Target, a UspA-like universal stress protein from Halovivax: MYDAILAATDGSDGAAAALEHAIALGETTGATVHVVTVVESTDNPMKFGTAEVDELNRAAEEIVDEIVDAYDGEGVDITGDVRRGRPSEALRAYAEEADVDLIVVGERGAGGVAGALLGSTADRLSRTATVPVTVVPVEAE

Starting minibinder, 63 residues: MSKIKRIYGRQRERFRKIASRALKKVREKYGDERAREFLKELEELSNNFSLNRAKKFIRKFLQ

Predicted starting complex, target first:
Amino acid sequence: MYDAILAATDGSDGAAAALEHAIALGETTGATVHVVTVVESTDNPMKFGTAEVDELNRAAEEIVDEIVDAYDGEGVDITGDVRRGRPSEALRAYAEEADVDLIVVGERGAGGVAGALLGSTADRLSRTATVPVTVVPVEAE
Amino acid sequence: MSKIKRIYGRQRERFRKIASRALKKVREKYGDERAREFLKELEELSNNFSLNRAKKFIRKFLQ
Repeated sequence: MYDAILAATDGSDGAAAALEHAIALGETTGATVHVVTVVESTDNPMKFGTAEVDELNRAAEEIVDEIVDAYDGEGVDITGDVRRGRPSEALRAYAEEADVDLIVVGERGAGGVAGALLGSTADRLSRTATVPVTVVPVEAE
Repeated sequence: MSKIKRIYGRQRERFRKIASRALKKVREKYGDERAREFLKELEELSNNFSLNRAKKFIRKFLQ
């Protein structure tokens, strides 16, 4: 049914749940799972990173590699990438470039931004994507 | 526990260590009141964590 599934990861509980769901689908359908993190770029070139921000940027890049490595040889075809930009825009562009036919994203975690039912990335993707978007709840356990 | 939850747990622990170092810098440069603000916002971040939000938080306090 699916050939290529996109799962976004940002270190949130929702992203973890979404990725678990995407991997299960990949195992079941034979689809390749694309694990993608989006590093938001700074708008102001005069702003400088600190050692702490630089370390967090490296953590974002490393989490993708850790996930891909953890599932290597596990009966699912998995690949990873890091994109820069606004999350929803970068993910949509990736989906077009890689011919992704399903996007899997998390909703925000329980107790997140007050009154928020759906994270801004999930909301924007569900409105703009040209392929199905599955929103995975974070409280499934 | 799933492999993904373990990986994310290690990343959250890594962030806690980064935040601890950042807190020391905030206290040293800006004093105890700014450090208390840091701790309050860190708690709020913990309730809606992502790596991008963590970066914005650190930038806000360490400029």

The site comprised the target's loop around Asp10 and Gly11, a hydrophobic surface including Val53, Leu56 and Ile63, and a series of glutamates. The binder covered it with helices 1 and 3. All structures and binding effects reported here were computed, not measured. The starting design was the first reference, and each mutant was made from the best design so far.

## Mutant 1

L51R+K55M did not appreciably alter predicted affinity, and the reference stayed. Binder Arg51 kept leucine's backbone hydrogen bond to target Asp10 and added hydrogen bonds to target Thr9 and Thr37. Binder Met55 still lay against target Val53 and Leu56 but lost lysine's hydrogen bond to Asn57. Gains and losses may have cancelled.

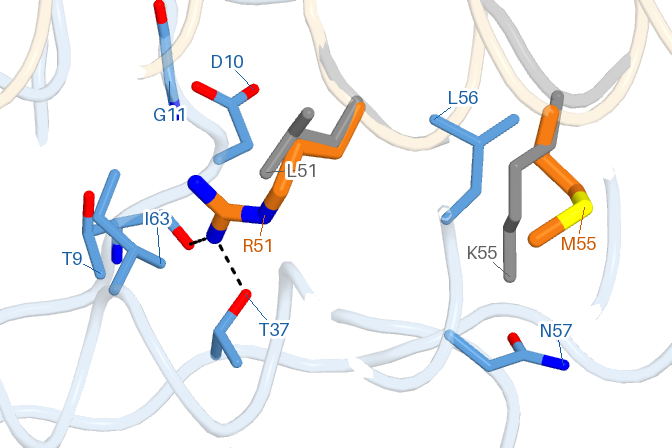
L51R+K55M near target Thr9, Asp10, Thr37 and Asn57, with old side chains gray, new ones orange and target residues blue. Dashes in these pictures mark polar contacts in a single prediction; the text counts only contacts that most of the models share.

## Mutant 2

Predicted binding with K5E+Y8H held, leaving the reference in place. Binder Glu5 put a negative charge near target Glu20, which lysine had only grazed. The smaller binder His8 retained target Gly11, Ala16 and Ile63 but gave up Ser12, Ala15 and the hydrogen bond to Thr9. The contacts did not explain why this cost so little.

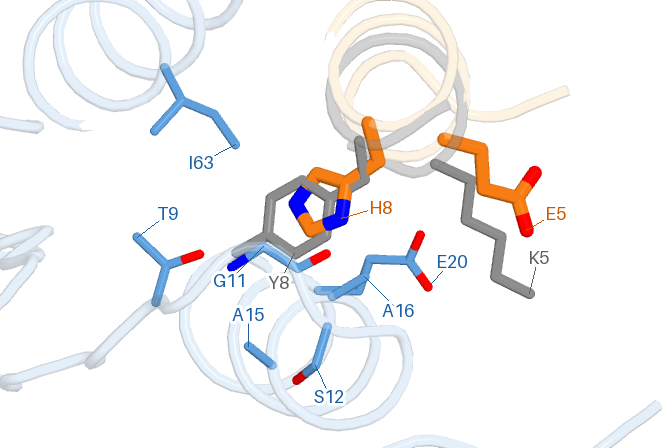
K5E+Y8H with target Thr9, Gly11, Ala16, Glu20 and Ile63.

## Mutant 3

A22R+K25E was predicted to make a looser binder than the reference. Binder Arg22 formed a salt bridge with target Glu52, but Glu25 lost the one lysine had made there. The new bridge apparently did not offset an acid placed near an acidic surface.

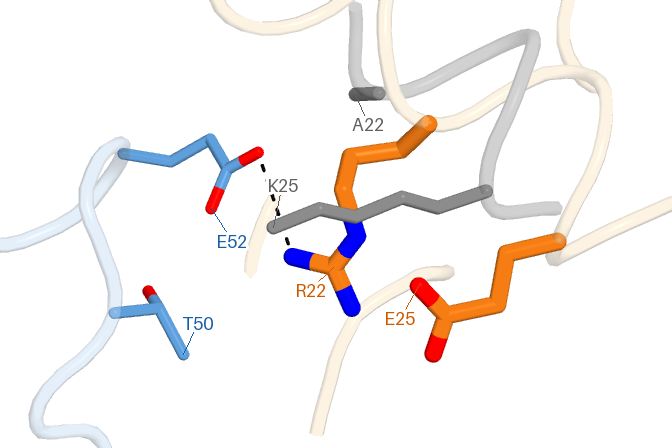
A22R+K25E with target Thr50 and Glu52.

## Mutant 4

L51F+K56R increased predicted affinity, and this mutant became the reference. Binder Phe51 kept leucine's contacts with target Asp10 and Ala60 and also reached Gly11, Ala59 and Ile63, suggesting that the ring filled the space more fully. Binder Arg56 formed a salt bridge with target Glu40, where lysine had made no lasting contact. Either substitution could have contributed.

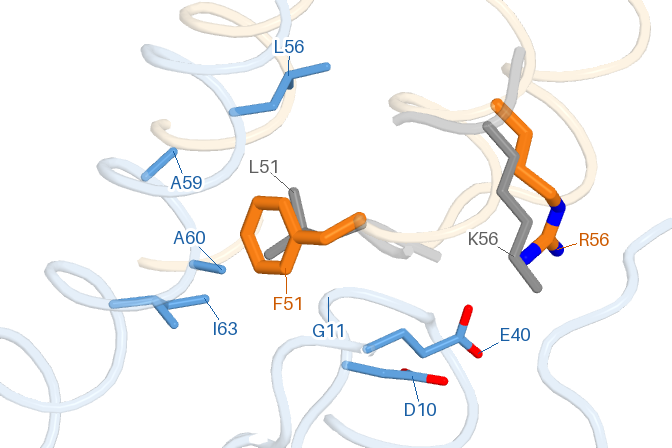
L51F+K56R with target Asp10, Gly11, Glu40, Ala59 and Ile63.

## Mutant 5

Predicted binding with K3L+I18R worsened sharply. Binder Leu3 still rested on target Ala70 and Tyr71 but lost the hydrogen bond to the Ala70 backbone and the salt bridge to Glu74. Binder Arg18 touched only target Glu55, whereas isoleucine had also covered Glu52 and Leu56. The binder's Arg21 lost its salt bridge too, so helix 1 probably suffered at both ends.

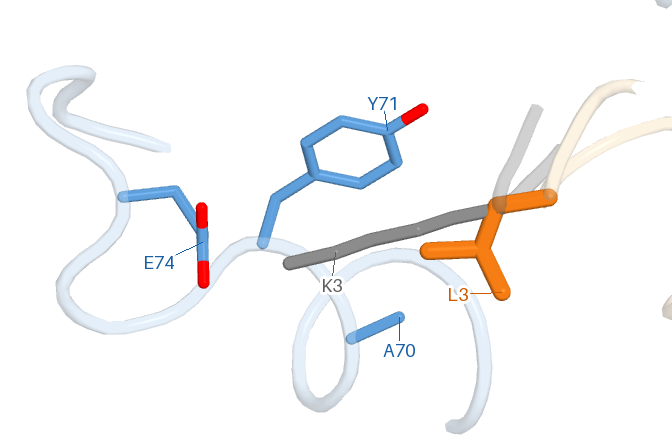
K3L with target Ala70, Tyr71 and Glu74.

## Mutant 6

N47M+S50L was predicted to make a much looser binder. Binder Asn47 had only brushed target Gly111, while Ser50 had sat against target Asp10. The mutant could not be placed reliably on the target, so no contacts explained the result. Leucine may have been too bulky for the loop preceding the binder's Phe51.

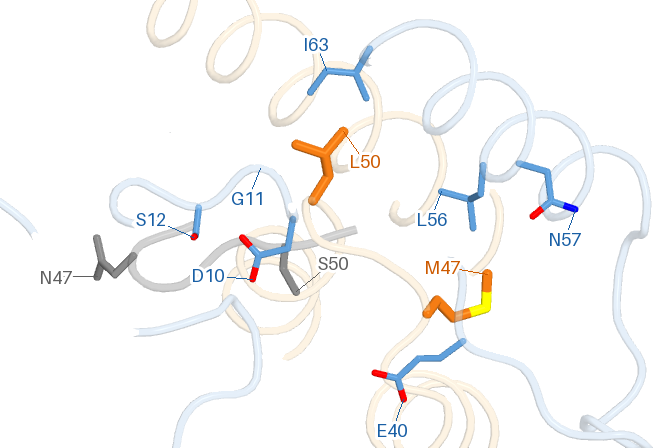
N47M+S50L with target Asp10, Gly11, Ser12 and Glu40.

## Mutant 7

F15Y+N52D decreased predicted affinity. Binder Tyr15 nearly lost the contact phenylalanine had made with target Leu56, perhaps because its hydroxyl suited that hydrophobic surface poorly. Binder Asp52 replaced a neutral amide against target Glu40 with a like, presumably repulsive, charge.

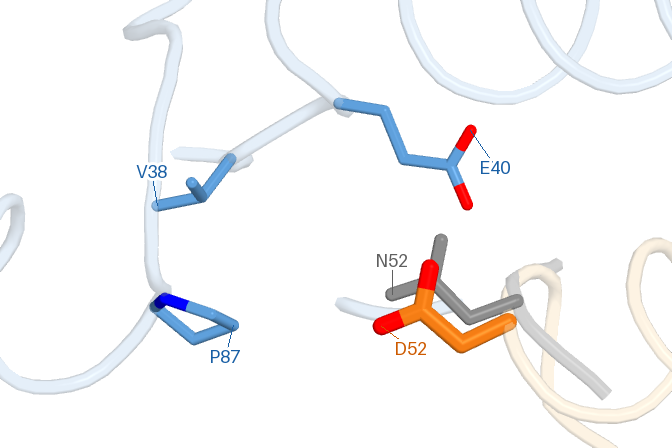
N52D with target Val38, Glu40 and Pro87.

## Mutant 8

Predicted binding with R21Q+A54V worsened greatly. Neutral binder Gln21 could not keep arginine's salt bridge to target Glu55. Binder Val54 met target Leu56 as alanine had, but the binder's Lys55 lost Leu56 and its Phe51 lost Ala59. The added bulk may have displaced helix 3.

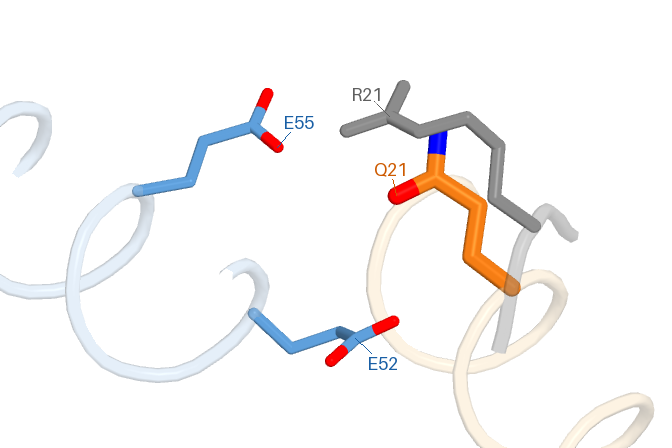
R21Q with target Glu52 and Glu55.

## Mutant 9

R14E+I18V gave a looser predicted binder than the reference. Binder Arg14 had lain on target Ala59 and paired with Glu62, whereas Glu14 made no stable contact. Binder Val18 kept all of isoleucine's partners, making the charge reversal the likelier cause.

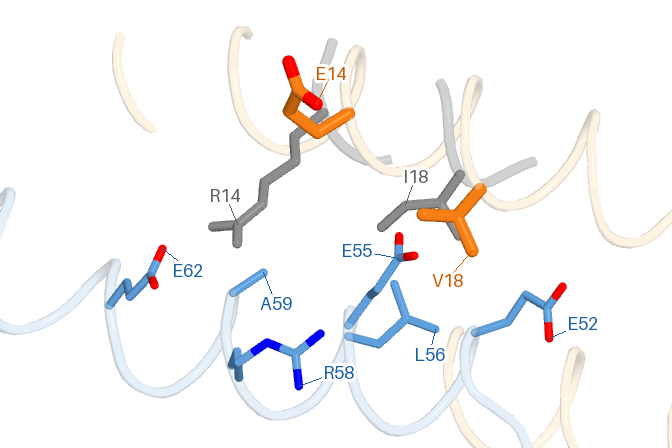
R14E+I18V with target Glu52, Glu55, Leu56, Ala59 and Glu62.

## Mutant 10

Y8H+Q11A increased predicted affinity and was carried forward as the new reference. Binder His8 again lost target Ser12 and Ala15, but this time kept the hydrogen bond to Thr9. Binder Ala11 lost glutamine's hydrogen bond to target Glu66 and most of its contact with Ile63. These losses did not explain the gain, although smaller side chains may have let helix 1 settle better. Y8H had brought no gain alongside K5E, so its effect could depend on its partner.

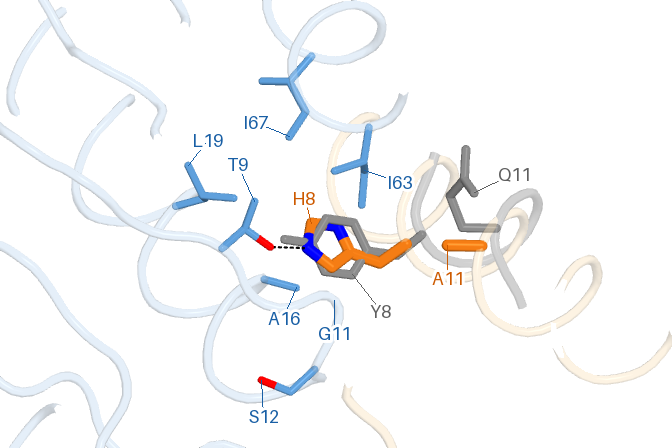
Y8H+Q11A with target Thr9, Gly11, Ala16 and Ile63.

## Mutant 11

Predicted binding with F51L+A54G worsened. Binder Leu51 kept most of the ring's partners but not target Gly11, and binder Gly54 all but lost target Leu56. Both substitutions removed hydrophobic surface, and glycine could also have destabilized helix 3.

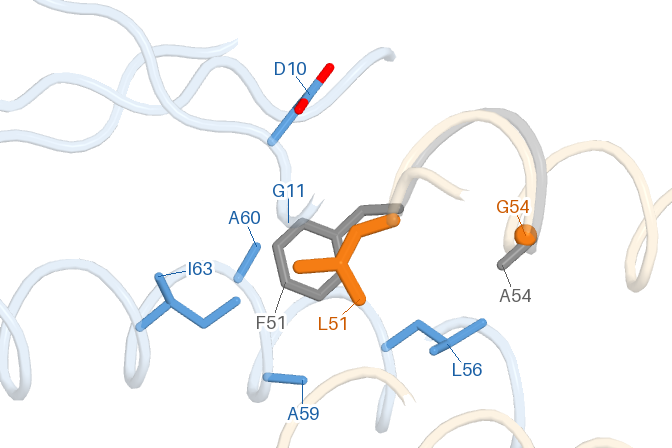
F51L+A54G with target Asp10, Gly11, Leu56 and Ile63.

## Mutant 12

N48D+K55L was predicted to loosen binding. Binder residue 48 only skimmed the target near Ala110, before and after. Binder Leu55 kept target Val53 and Leu56 but lost the hydrogen bond to Asn57. Methionine had lost that bond in mutant 1 without a net penalty, so this was at best a partial explanation.

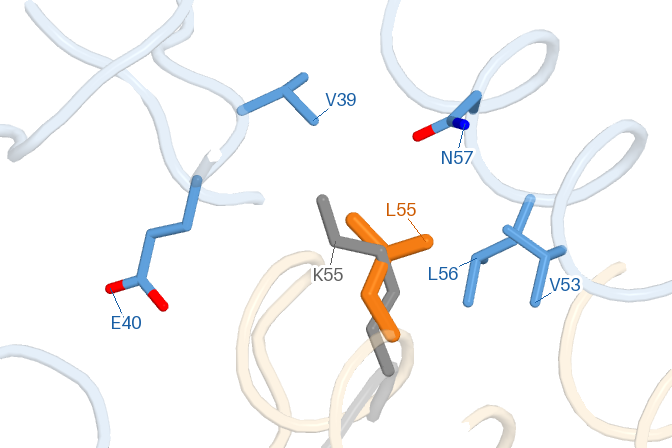
K55L with target Val53, Leu56 and Asn57.

## Mutant 13

R14K+F49Y decreased predicted affinity. Binder Lys14 kept the salt bridge to target Glu62 but lost arginine's contacts with Glu55 and Ala59. Binder Tyr49 lay on target Gly11 as phenylalanine had. Positive charge alone seemed insufficient at position 14, where arginine's longer reach and broad guanidinium could span both glutamates.

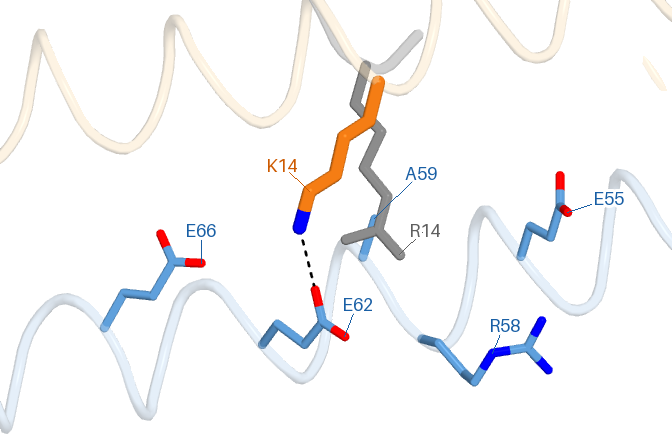
R14K with target Glu55, Ala59 and Glu62.

## Mutant 14

Predicted binding with R12H+F51E worsened severely. Binder His12 exchanged a salt bridge to target Asp13 for a hydrogen bond to the Gly11 backbone. Binder Glu51 gained a hydrogen bond to target Thr37 but lost Ala59 and Ile63. Arginine had been tolerated here in mutant 1, so negative charge beside target Asp10 was a likelier problem than polarity itself.

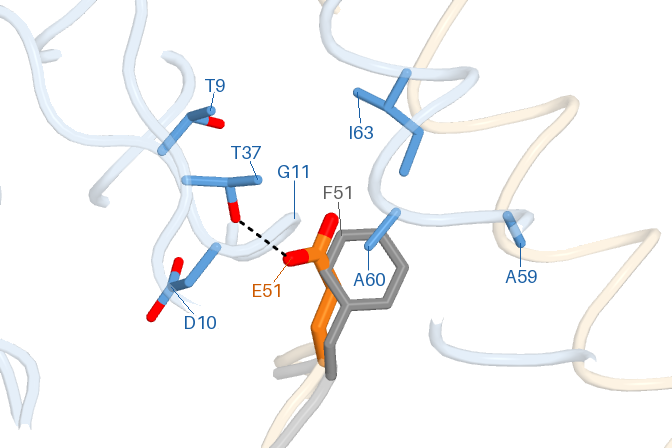
F51E with target Asp10, Thr37, Ala59 and Ile63.

## Mutant 15

A54I+R59L made a looser predicted binder. Binder Ile54, although larger than alanine, no longer held target Leu56. Binder Leu59 kept target Val53 and added Met46, without a net benefit. Together with the valine and glycine mutants, this suggested that alanine best fitted position 54, though none isolated it.

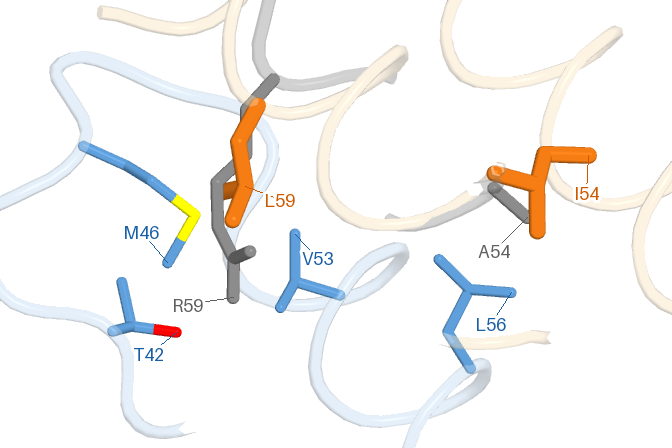
A54I+R59L with target Met46, Val53 and Leu56.

## Mutant 16

K5N+F51L decreased predicted affinity. In the reference, binder Lys5 lay against target Glu20 and paired with Glu139, and Asn5 lost both interactions. Binder Leu51 again missed target Gly11. A second decline with leucine supported a preference for phenylalanine, although another substitution accompanied it each time.

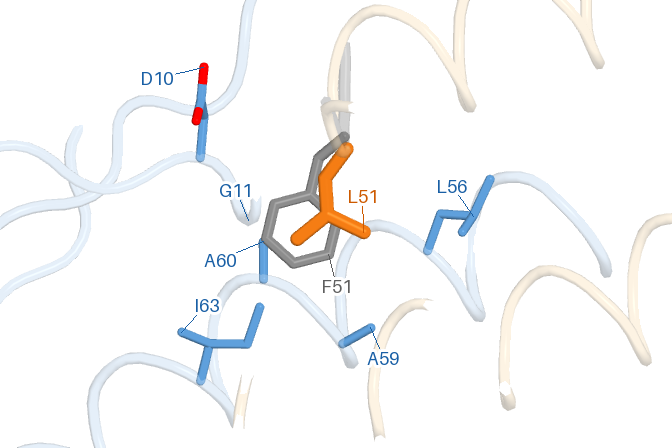
F51L with target Asp10, Gly11, Ala60 and Ile63.

## Mutant 17

Predicted binding with K55R+L62V worsened. Binder Arg55 reproduced lysine's contacts with target Val53, Leu56 and Asn57, while the shorter binder Val62 largely withdrew from target Glu52. That lost packing was a plausible, though unisolated, cause.

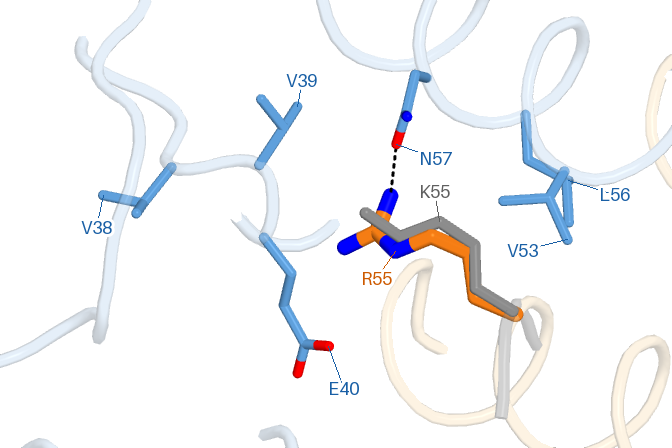
K55R with target Val53, Leu56 and Asn57.

## Final design and interface preferences

Mutant 10 was the best design. It carried Y8H+Q11A+L51F+K56R and was predicted to bind far better than the starting design, with a confidently modelled interface. The salt bridge from binder Arg56 to target Glu40 was not evident in this final model.

Final sequence: MSKIKRIHGRARERFRKIASRALKKVREKYGDERAREFLKELEELSNNFSFNRAKRFIRKFLQ

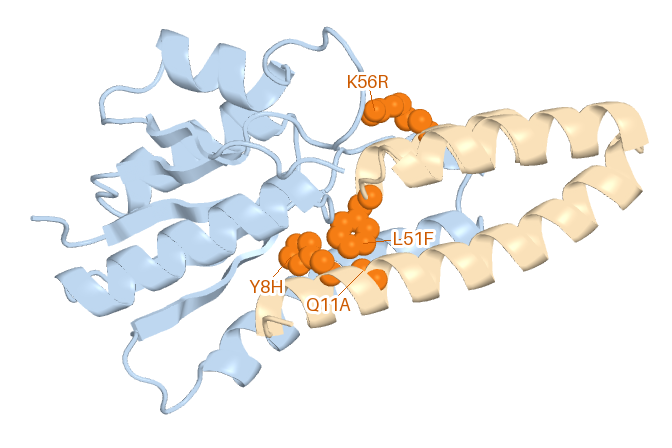
The final complex, with the target pale blue, the binder pale orange and side chains that differ from the start as orange spheres.

The predictions favored a hydrophobic center edged with positive charge. At the center, binder position 51 did best with phenylalanine, its backbone bonded to target Asp10 and its ring against Gly11, Ala59, Ala60 and Ile63. Binder Phe15, Ile18 and the small Ala54 covered target Leu56, with Lys55 and Leu62 extending the packing to Val53 and Glu52. Binder Ile4 and Ile7, never varied, supplied hydrophobic contacts along helix 1, where the compact pair His8 and Ala11 was preferred.

Around this center, the predictions favored binder Lys3 facing target Glu74, Arg12 facing Asp13, Arg14 spanning Glu55 and Glu62, Arg21 facing Glu55, and Lys25 facing Glu52. They disfavored removing these charges, placing acids at binder positions 14, 25, 51 or 52, and enlarging Ser50 or Ala54. Because substitutions were always tested in pairs, each single-position preference remained an inference.